Target: small ribosomal subunit protein uS17 from *Phytoplasma australiense*

Target sequence: MKRNSRKTFVGKVVSDKMQKTITVVVDIYKKDPLYGKRVRQSKKFHVHDEEQVAKIGNLVNFMETRPLSKTKKFRLLKVLSHGKESEVRHSGETK

Starting binder sequence, the first baseline: DEELEIAVRILERAMDIFWEAMEILEELAENSSGERKRIFENLYDIVDDLYDRTFDARFDLIFILKKLEEEEQ

Predicted starting complex, target first:
């Protein structure tokens, strides 16, 4: 029975210094060892950006790829928000 | 507990080191071919696993600290 075997993620680009690879920070949830409650944590991922379209501050959607190589495990799907250009209108208004 | 707080910071630094090593290994792999490329890709995968395990260890250690602080109260 095949469910979608490729996980997708949403995160914020924090580095684009590598050639065709961006660093994306994603909020994940882990159960704490003390109370078993889900706790938010941030984890970095190297994401392949072949077209080099993502910039620092962008909110991006990316996915696991078929493991064609050990260095290319995740691939950019699309840029969801340009960060600075989208401002903080969703979190607050500046009028 | 000051010693545990130091351990957390050391694990954070270790994660940074592993992350930087992964970047170097990826660049070496991209600039190599054949068997050399495969070797660098395998090393990258090993360091990636080290990063992930260190991340988990740091997470667990933070909660051990919280437990100890609560017991001192």
């Amino acid at each position: 029975m095949k469910r979608n075997s490729r996980k997708t993620f949403v995160g914020k680009v924090v580095s684009d210094k590598m050639q065709k690879t961006i660093t994306v920070v994603v909020d994940i949830y882990k159960k704490d060892p003390l109370y078993g409650k889900r706790v938010r944590q941030s984890k970095k991922f190297h994401v392949h950006d072949e077209e080099q379209v993502a910039k620092i501050g962008n909110l991006v959607n990316f996915m696991e790829t078929r493991p064609l190589s050990k260095t290319k495990k995740f691939r950019l799907l699309k840029v969801l928000s340009h960060g600075k250009e989208s401002e903080v209108r969703h979190s607050g208004e500046t009028k | 507990d000051e010693e545990l707080e130091i351990a957390v910071r050391i694990l954070e630094r270790a994660m940074d080191i592993f992350w930087e090593a992964m970047e170097i290994l990826e660049e070496l792999a991209e600039n190599s071919s054949g068997e050399r490329k495969r070797i660098f890709e395998n090393l990258y995968d090993i360091v990636d696993d080290l990063y992930d395990r260190t991340f988990d260890a740091r997470f667990d250690l933070i909660f051990i600290l919280k437990k100890l602080e609560e017991e001192e109260q």

The structures here are computed, and each change's effect on binding is likewise inferred by computation from the predicted complex; nothing was measured.

## Step 1: position 19

I'd welcome your opinion: does W19→F, in the binder's first helix, push the predicted affinity up or down?

Up, and F19 joins the baseline. W19 packs on the target's T23, K44, F45 and H46 and hydrogen-bonds to H46. F19 loses that hydrogen bond but keeps all four packing contacts. Elsewhere, the binder's D16 gains a salt bridge with K44, and Y51 packs on K43 and hydrogen-bonds to the backbone of K44. Perhaps the smaller ring lets the neighbouring residues settle closer.

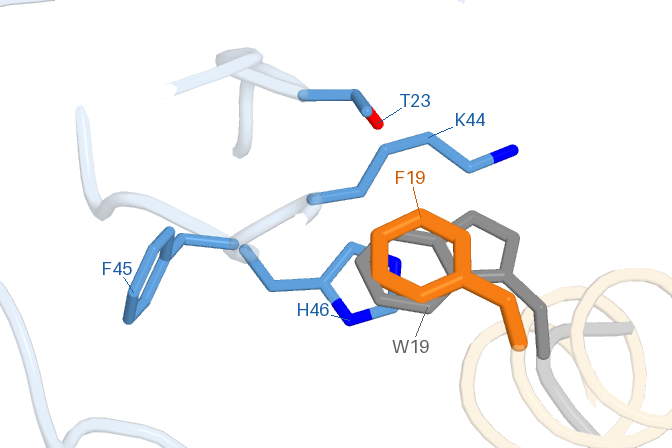
W19→F beside the target's T23, K44, F45 and H46, with the old side chain in gray, the new one in orange and the target's residues in blue. These views use one predicted model apiece and draw its polar contacts as dashes; the discussion ignores those that don't recur across predictions.

## Step 2: position 58

Would swapping the baseline for its R58→A variant improve our predicted hit against the target?

No, it's a lateral change, so the baseline keeps R58. This residue, in the binder's second helix, hydrogen-bonds to the target's Q41, while A58 only grazes it. In the variant, though, the binder's D45 forms a salt bridge with K70, I62 packs on Q41 and E70 packs on Y35. These gains may offset the lost hydrogen bond.

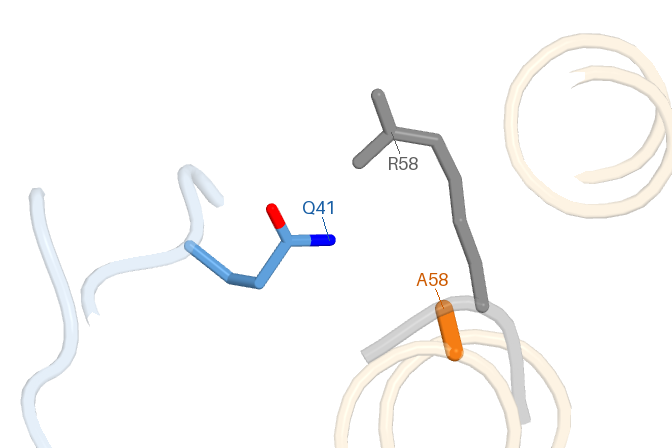
R58→A beside the target's Q41.

## Step 3: positions 19 and 62

Is the pair F19→I and I62→L expected to increase the binder's affinity for the target?

No; a large decrease is expected, and the baseline stands. F19 covers T23, K44, F45 and H46, whereas I62 has only a light touch on Q41. With both changed, the model can't place the binder with confidence, so there are no new contacts to compare. Losing the aromatic ring at 19 may matter, but the two changes aren't separated.

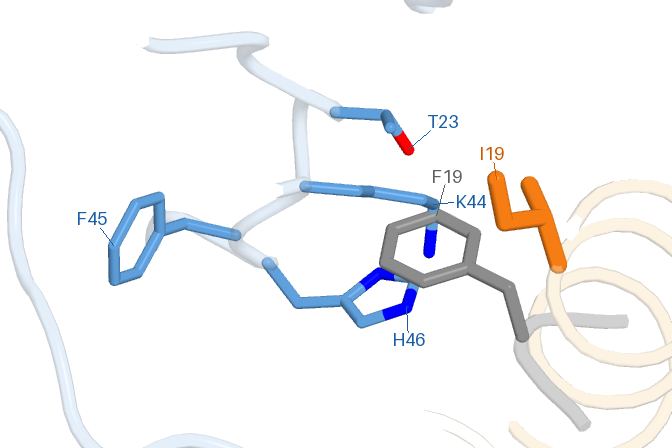
F19→I beside the target's T23, K44, F45 and H46.

## Step 4: positions 22 and 59

How do M22→Y and F59→W together change predicted binding?

They erode it badly, and neither is kept. In the baseline, M22 on helix 1 packs on the target's H46, and F59 on helix 2 packs on K30, V39 and Q41. The double variant has no reliable predicted pose. Both new side chains are bulkier, so crowding is a reasonable guess, though which one does the harm is unknown.

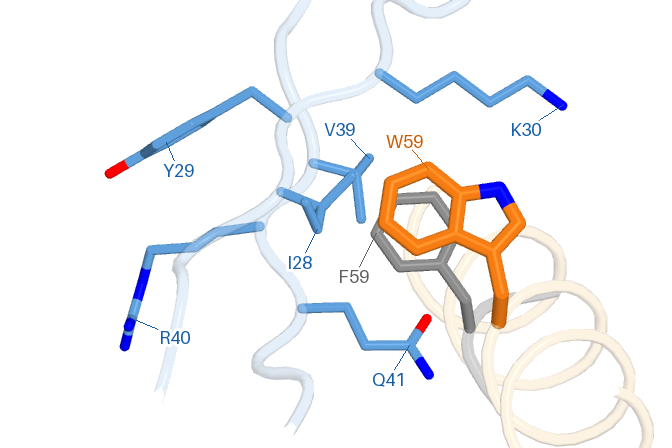
F59→W beside the target's I28, Y29, K30, V39, R40 and Q41.

## Step 5: position 23

What's your opinion of E23→K, on helix 1: does it push the predicted affinity up or down?

Down, by a wide margin, so E23 stays. It packs on the target's M18 and H46, and in the starting design it also formed a salt bridge with K17. K23 leaves the model without a dependable pose. This is a single change, so the loss belongs to it. Reversing the charge near a lysine probably creates repulsion where there was attraction.

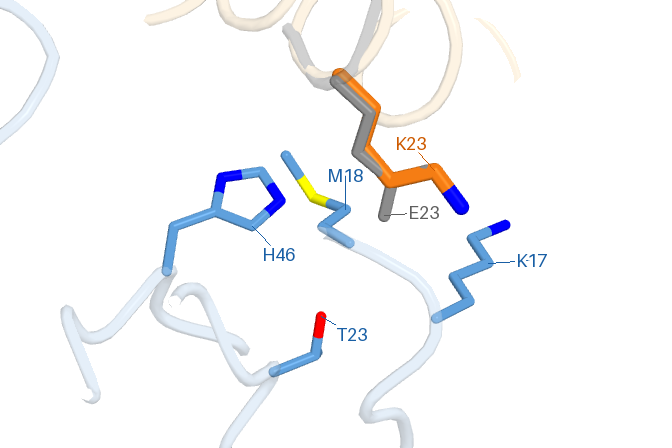
E23→K, laid onto the earlier design's pose, beside the target's K17, M18, T23 and H46.

## Step 6: positions 22, 41 and 59

Would a variant carrying M22→H, E41→Y and F59→Q be a better predicted hit than the baseline?

No, it's a severe setback, and the baseline is unchanged. M22 packs on the target's H46, E41 lies lightly against S69, K70 and T71, and F59 packs on K30, V39 and Q41. Once all three change, the predicted interface can't be trusted. Q59 puts a polar group where a greasy ring had been, a plausible part of the problem, but the trio can't be untangled.

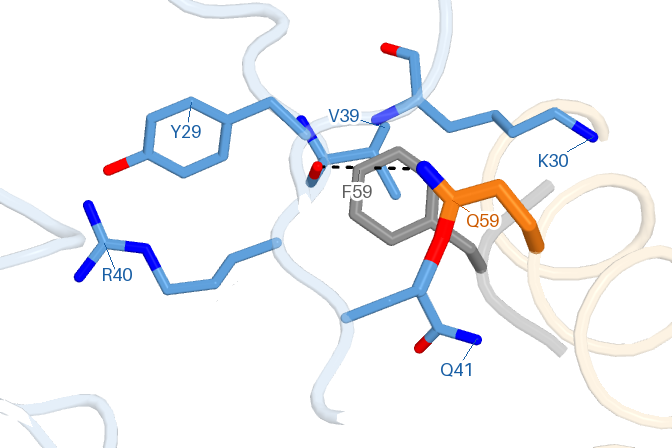
F59→Q beside the target's Y29, K30, V39, R40 and Q41.

## Step 7: positions 19, 52 and 63

Is the combination F19→V, D52→P and F63→Q expected to increase affinity for the target?

No; a large decrease is expected, and nothing carries forward. F19 packs on T23, K44, F45 and H46; D52 forms a salt bridge with the target's K43; F63 packs on D32 and V39. The variant yields no confident placement. Proline usually disrupts a helix, and position 52 is within one, so it may contribute, as may the other two losses.

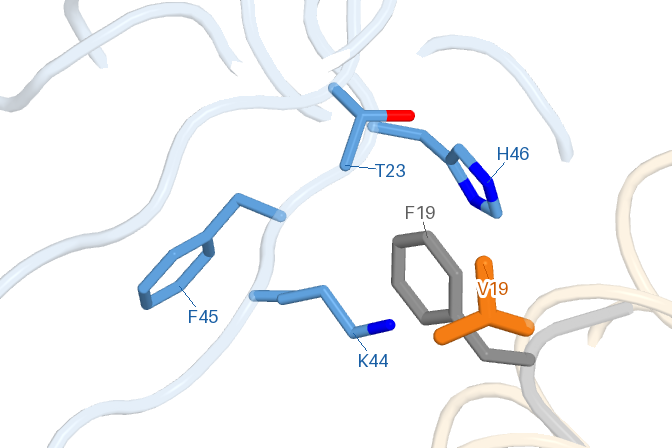
F19→V, laid onto the earlier design's pose, beside the target's T23, K44, F45 and H46.

## Step 8: positions 16, 23 and 42

Briefly, what do D16→P, E23→R and N42→R do together to predicted binding?

They undermine it severely, so the baseline keeps all three original residues. D16 forms a salt bridge with the target's K44, E23 packs on M18 and H46, and N42 hydrogen-bonds to K70. The variant's pose is too uncertain to read. Two added positive charges facing a lysine-rich surface are likely unfavorable, although the proline could also be to blame.

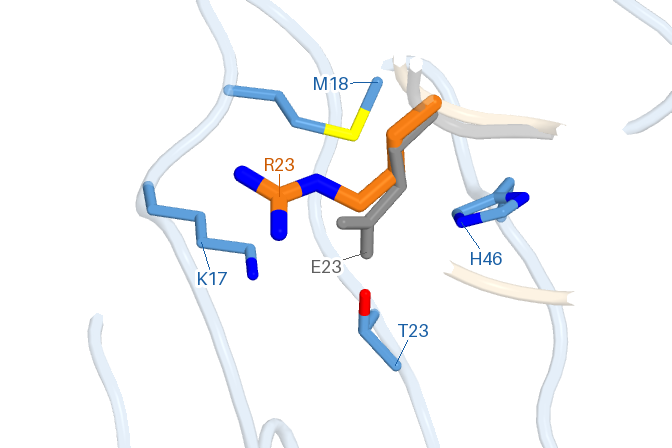
E23→R, laid onto the earlier design's pose, beside the target's K17, M18, T23 and H46.

## Step 9: positions 19 and 44

Your opinion, please: do F19→Q and Y44→E, made together, push the predicted affinity up or down?

Down, and far down; the baseline holds. F19 packs on T23, K44, F45 and H46, while Y44 on helix 2 packs on the target's K70 and T71 and hydrogen-bonds to H46. No trustworthy pose remains after the change. Both replacements remove an aromatic ring, which may be what hurts, but the pair doesn't show how much each one costs.

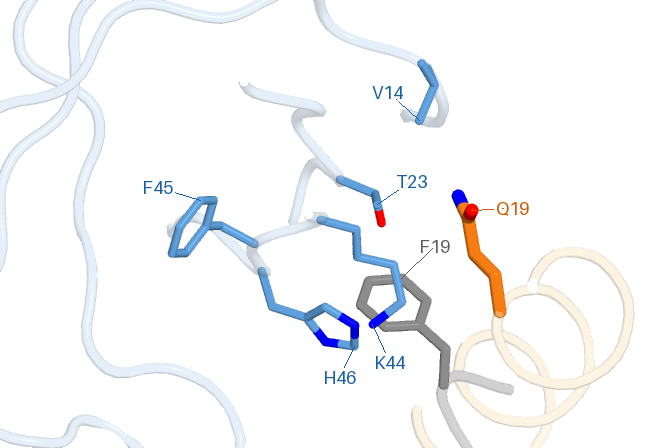
F19→Q beside the target's V14, T23, K44, F45 and H46.

## Step 10: positions 19 and 59

Would replacing the baseline with its F19→Y and F59→Y variant improve our predicted hit?

No, it's a heavy setback, and both phenylalanines remain. F19 packs on T23, K44, F45 and H46, and F59 on K30, V39 and Q41. Tyrosine keeps the ring and adds a polar hydroxyl, yet the model loses its confidence in the complex. That hydroxyl may sit poorly in one or both of these packed spots; the test can't say which.

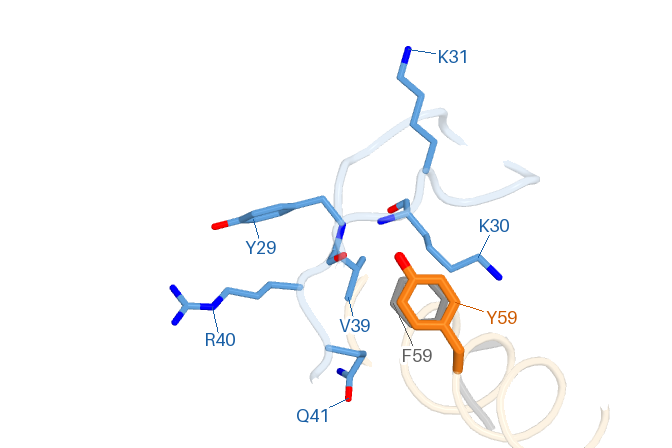
F59→Y, laid onto the earlier design's pose, beside the target's Y29, K30, K31, V39, R40 and Q41.

## Step 11: positions 60 and 67

Are D60→H and K67→I, both on helix 2, expected to increase affinity for the target?

Yes, an increase is expected, and both join the baseline. Neither D60 nor H60 has a steady contact with the target. K67 has none either, but I67 packs on L34 and Y35. A greasy side chain suits those neighbors, so I67 is the likelier source of the gain, though the two weren't tried apart. F59 also reaches R40, and E71 hydrogen-bonds to Y35.

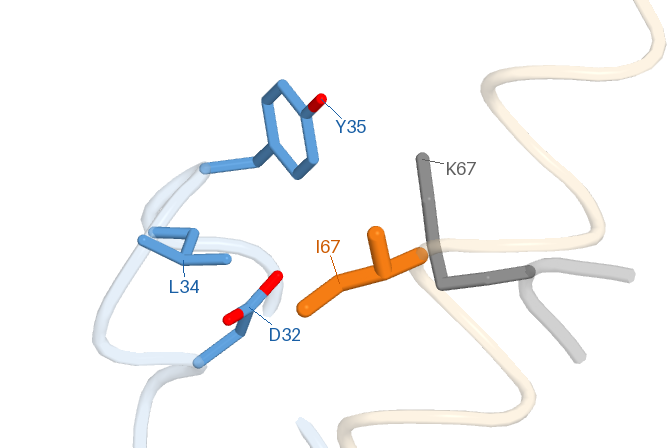
K67→I beside the target's D32, L34 and Y35.

## Step 12: positions 19 and 58

How do F19→W and R58→Q together change predicted binding?

They weaken it greatly, so F19 and R58 stay. W19 still packs on T23, K44, F45 and H46, and Q58 keeps a hydrogen bond to the target's Q41 but loses R58's packing there. The other losses lie elsewhere: D16's salt bridge with K44, E23's packing on H46 and a hydrogen bond from F55's backbone to Q41. The larger ring at 19 may disturb its surroundings, but these contacts don't fully explain so large a drop.

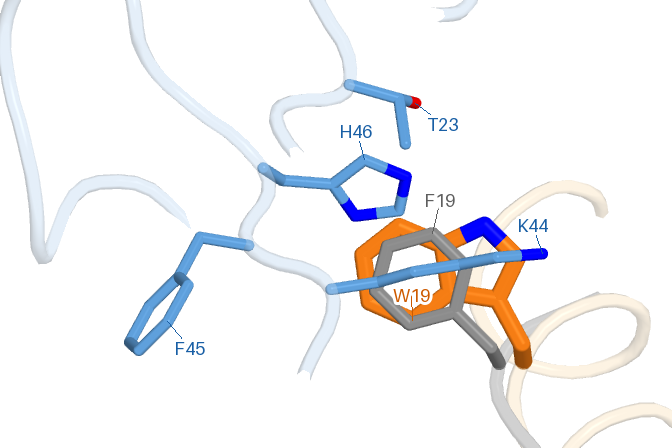
F19→W beside the target's T23, K44, F45 and H46.

## Step 13: positions 22, 26 and 59

Do you think M22→E, E26→I and F59→M together push the predicted affinity up or down?

Up, and all three enter the baseline. E22 still packs on the target's H46 and adds a hydrogen bond to it. E26 packs on T71 alone, whereas I26 reaches M18, H46 and T71. M59 keeps K30, V39 and Q41 but gives up I28 and R40. The nonpolar I26 may help by covering more of the surface, but the gain belongs to the trio as far as we can tell.

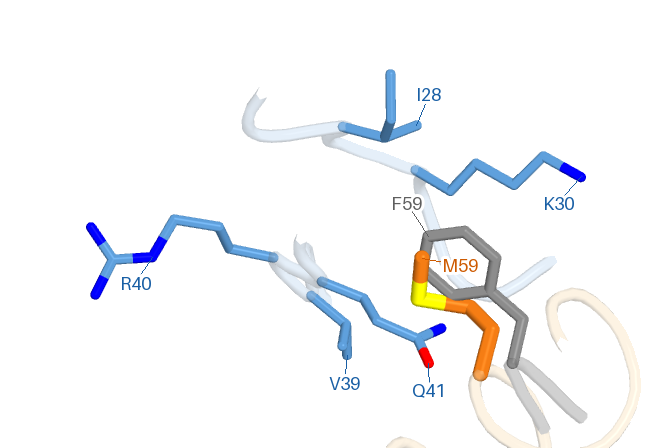
F59→M beside the target's I28, K30, V39, R40 and Q41.

## Step 14: positions 30 and 63

Would putting E30→D and F63→I into the baseline improve our predicted hit?

Yes, an improvement, and both are carried forward. D30, on helix 1, keeps the salt bridge with the target's K72. On helix 2, I63 holds F63's packing on D32 and V39 and adds K30. Nearby, I62 packs on Q41, and E70 and E71 pack on Y35. The compact, greasy isoleucine may allow a closer fit, though the pair was only tested together.

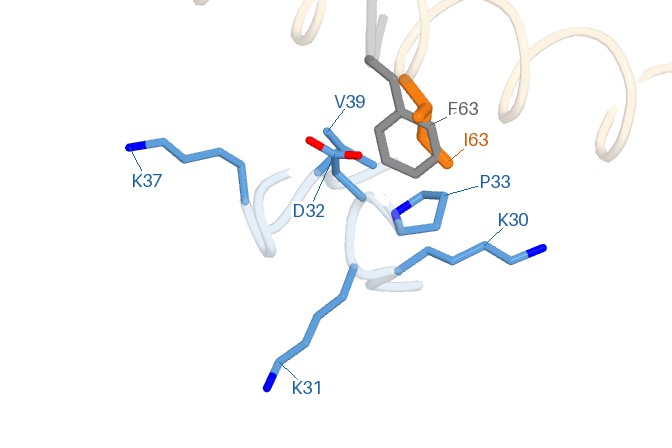
F63→I beside the target's K30, K31, D32, P33, K37 and V39.

## Step 15: positions 15, 55 and 67

Is the trio M15→Y, F55→Y and I67→K expected to increase affinity for the target?

No; a decrease is expected, and the baseline stays put. Position 15 touches the target only lightly either way. Y55 hydrogen-bonds to the backbone of Q41 and S42, but loses F55's packing on I28 and Q41 and its backbone hydrogen bond to Q41. K67 keeps Y35 but loses I67's packing on D32 and L34. Less greasy contact is a likely factor, shared in unknown proportion.

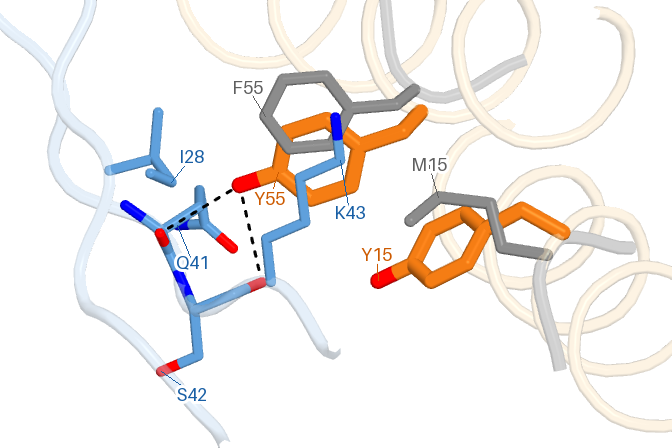
F55→Y and M15→Y beside the target's I28, Q41, S42 and K43.

## Step 16: positions 41 and 71

In brief, what do E41→M and E71→V do to predicted binding?

They erode it, and neither is adopted. M41 packs more firmly than E41 on the target's S69, K70 and T71. V71, however, loses E71's hydrogen bond to Y35 and its packing there. I26 also drops T71, and N42 and Y44 lose their contacts with K70. The short, nonpolar valine can't replace glutamate's hydrogen bond, which may outweigh the gain at 41.

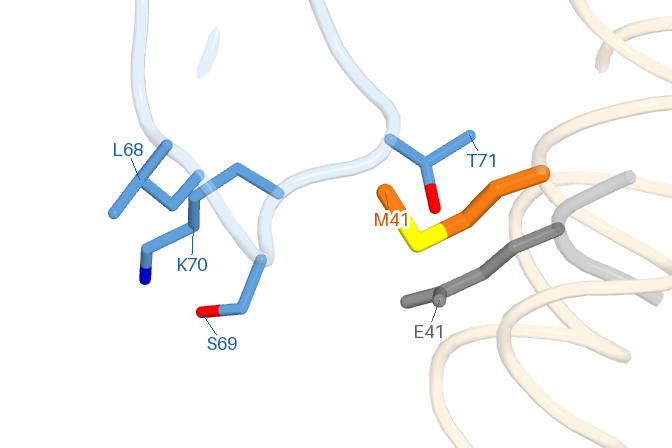
E41→M beside the target's L68, S69, K70 and T71.

## The overall best

The baseline from step 14 is the best design overall, predicted to bind far better than the starting one.

Final binder sequence: DEELEIAVRILERAMDIFFEAEEILIELADNSSGERKRIFENLYDIVDDLYDRTFDARMHLIIILKILEEEEQ

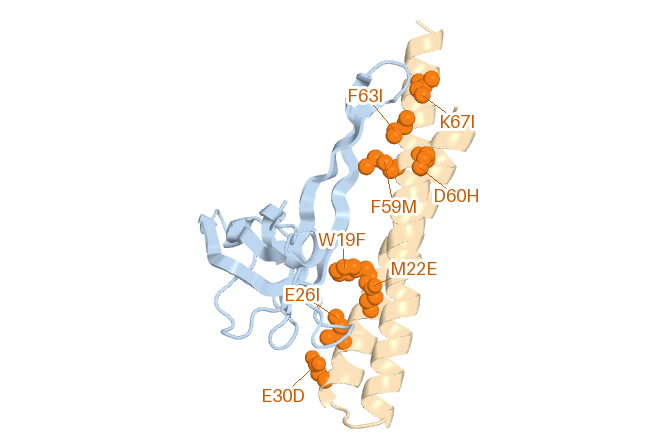
The whole final complex, with the target in pale blue, the binder in pale orange and the side chains that differ from the start as orange spheres.

## What this target wants from a binder

The predictions favor a greasy strip flanked by acids. At position 19, facing T23, K44, F45 and H46, phenylalanine is the best choice seen: it beats tryptophan on its own, while I, V, Q, Y and a return to W all appear only in losing combinations. Along helix 2, F55, M59, I62, I63 and I67 cover the stretch from I28 to Y35 and across V39 and Q41. Nonpolar side chains seem to suit it, but W, Y and Q at 59 each came with losses, so shape and polarity may both count.

Around that strip, the target's lysines call for negative charge: D16 pairs with K44, D30 with K72, D45 and D48 with K73, D52 with K43, and E70 with K37. E23 should stay acidic, since lysine there is costly by itself. H46 is well served by E22 and Y44, K70 by N42 and Y35 by E71, though none of these was tested alone.

The predictions advise against positive charge facing the lysines, and they give reason to be wary of proline within the helices and of polar replacements in the greasy strip. Many of these lessons come from changes made together, so they are best treated as leads to test one at a time.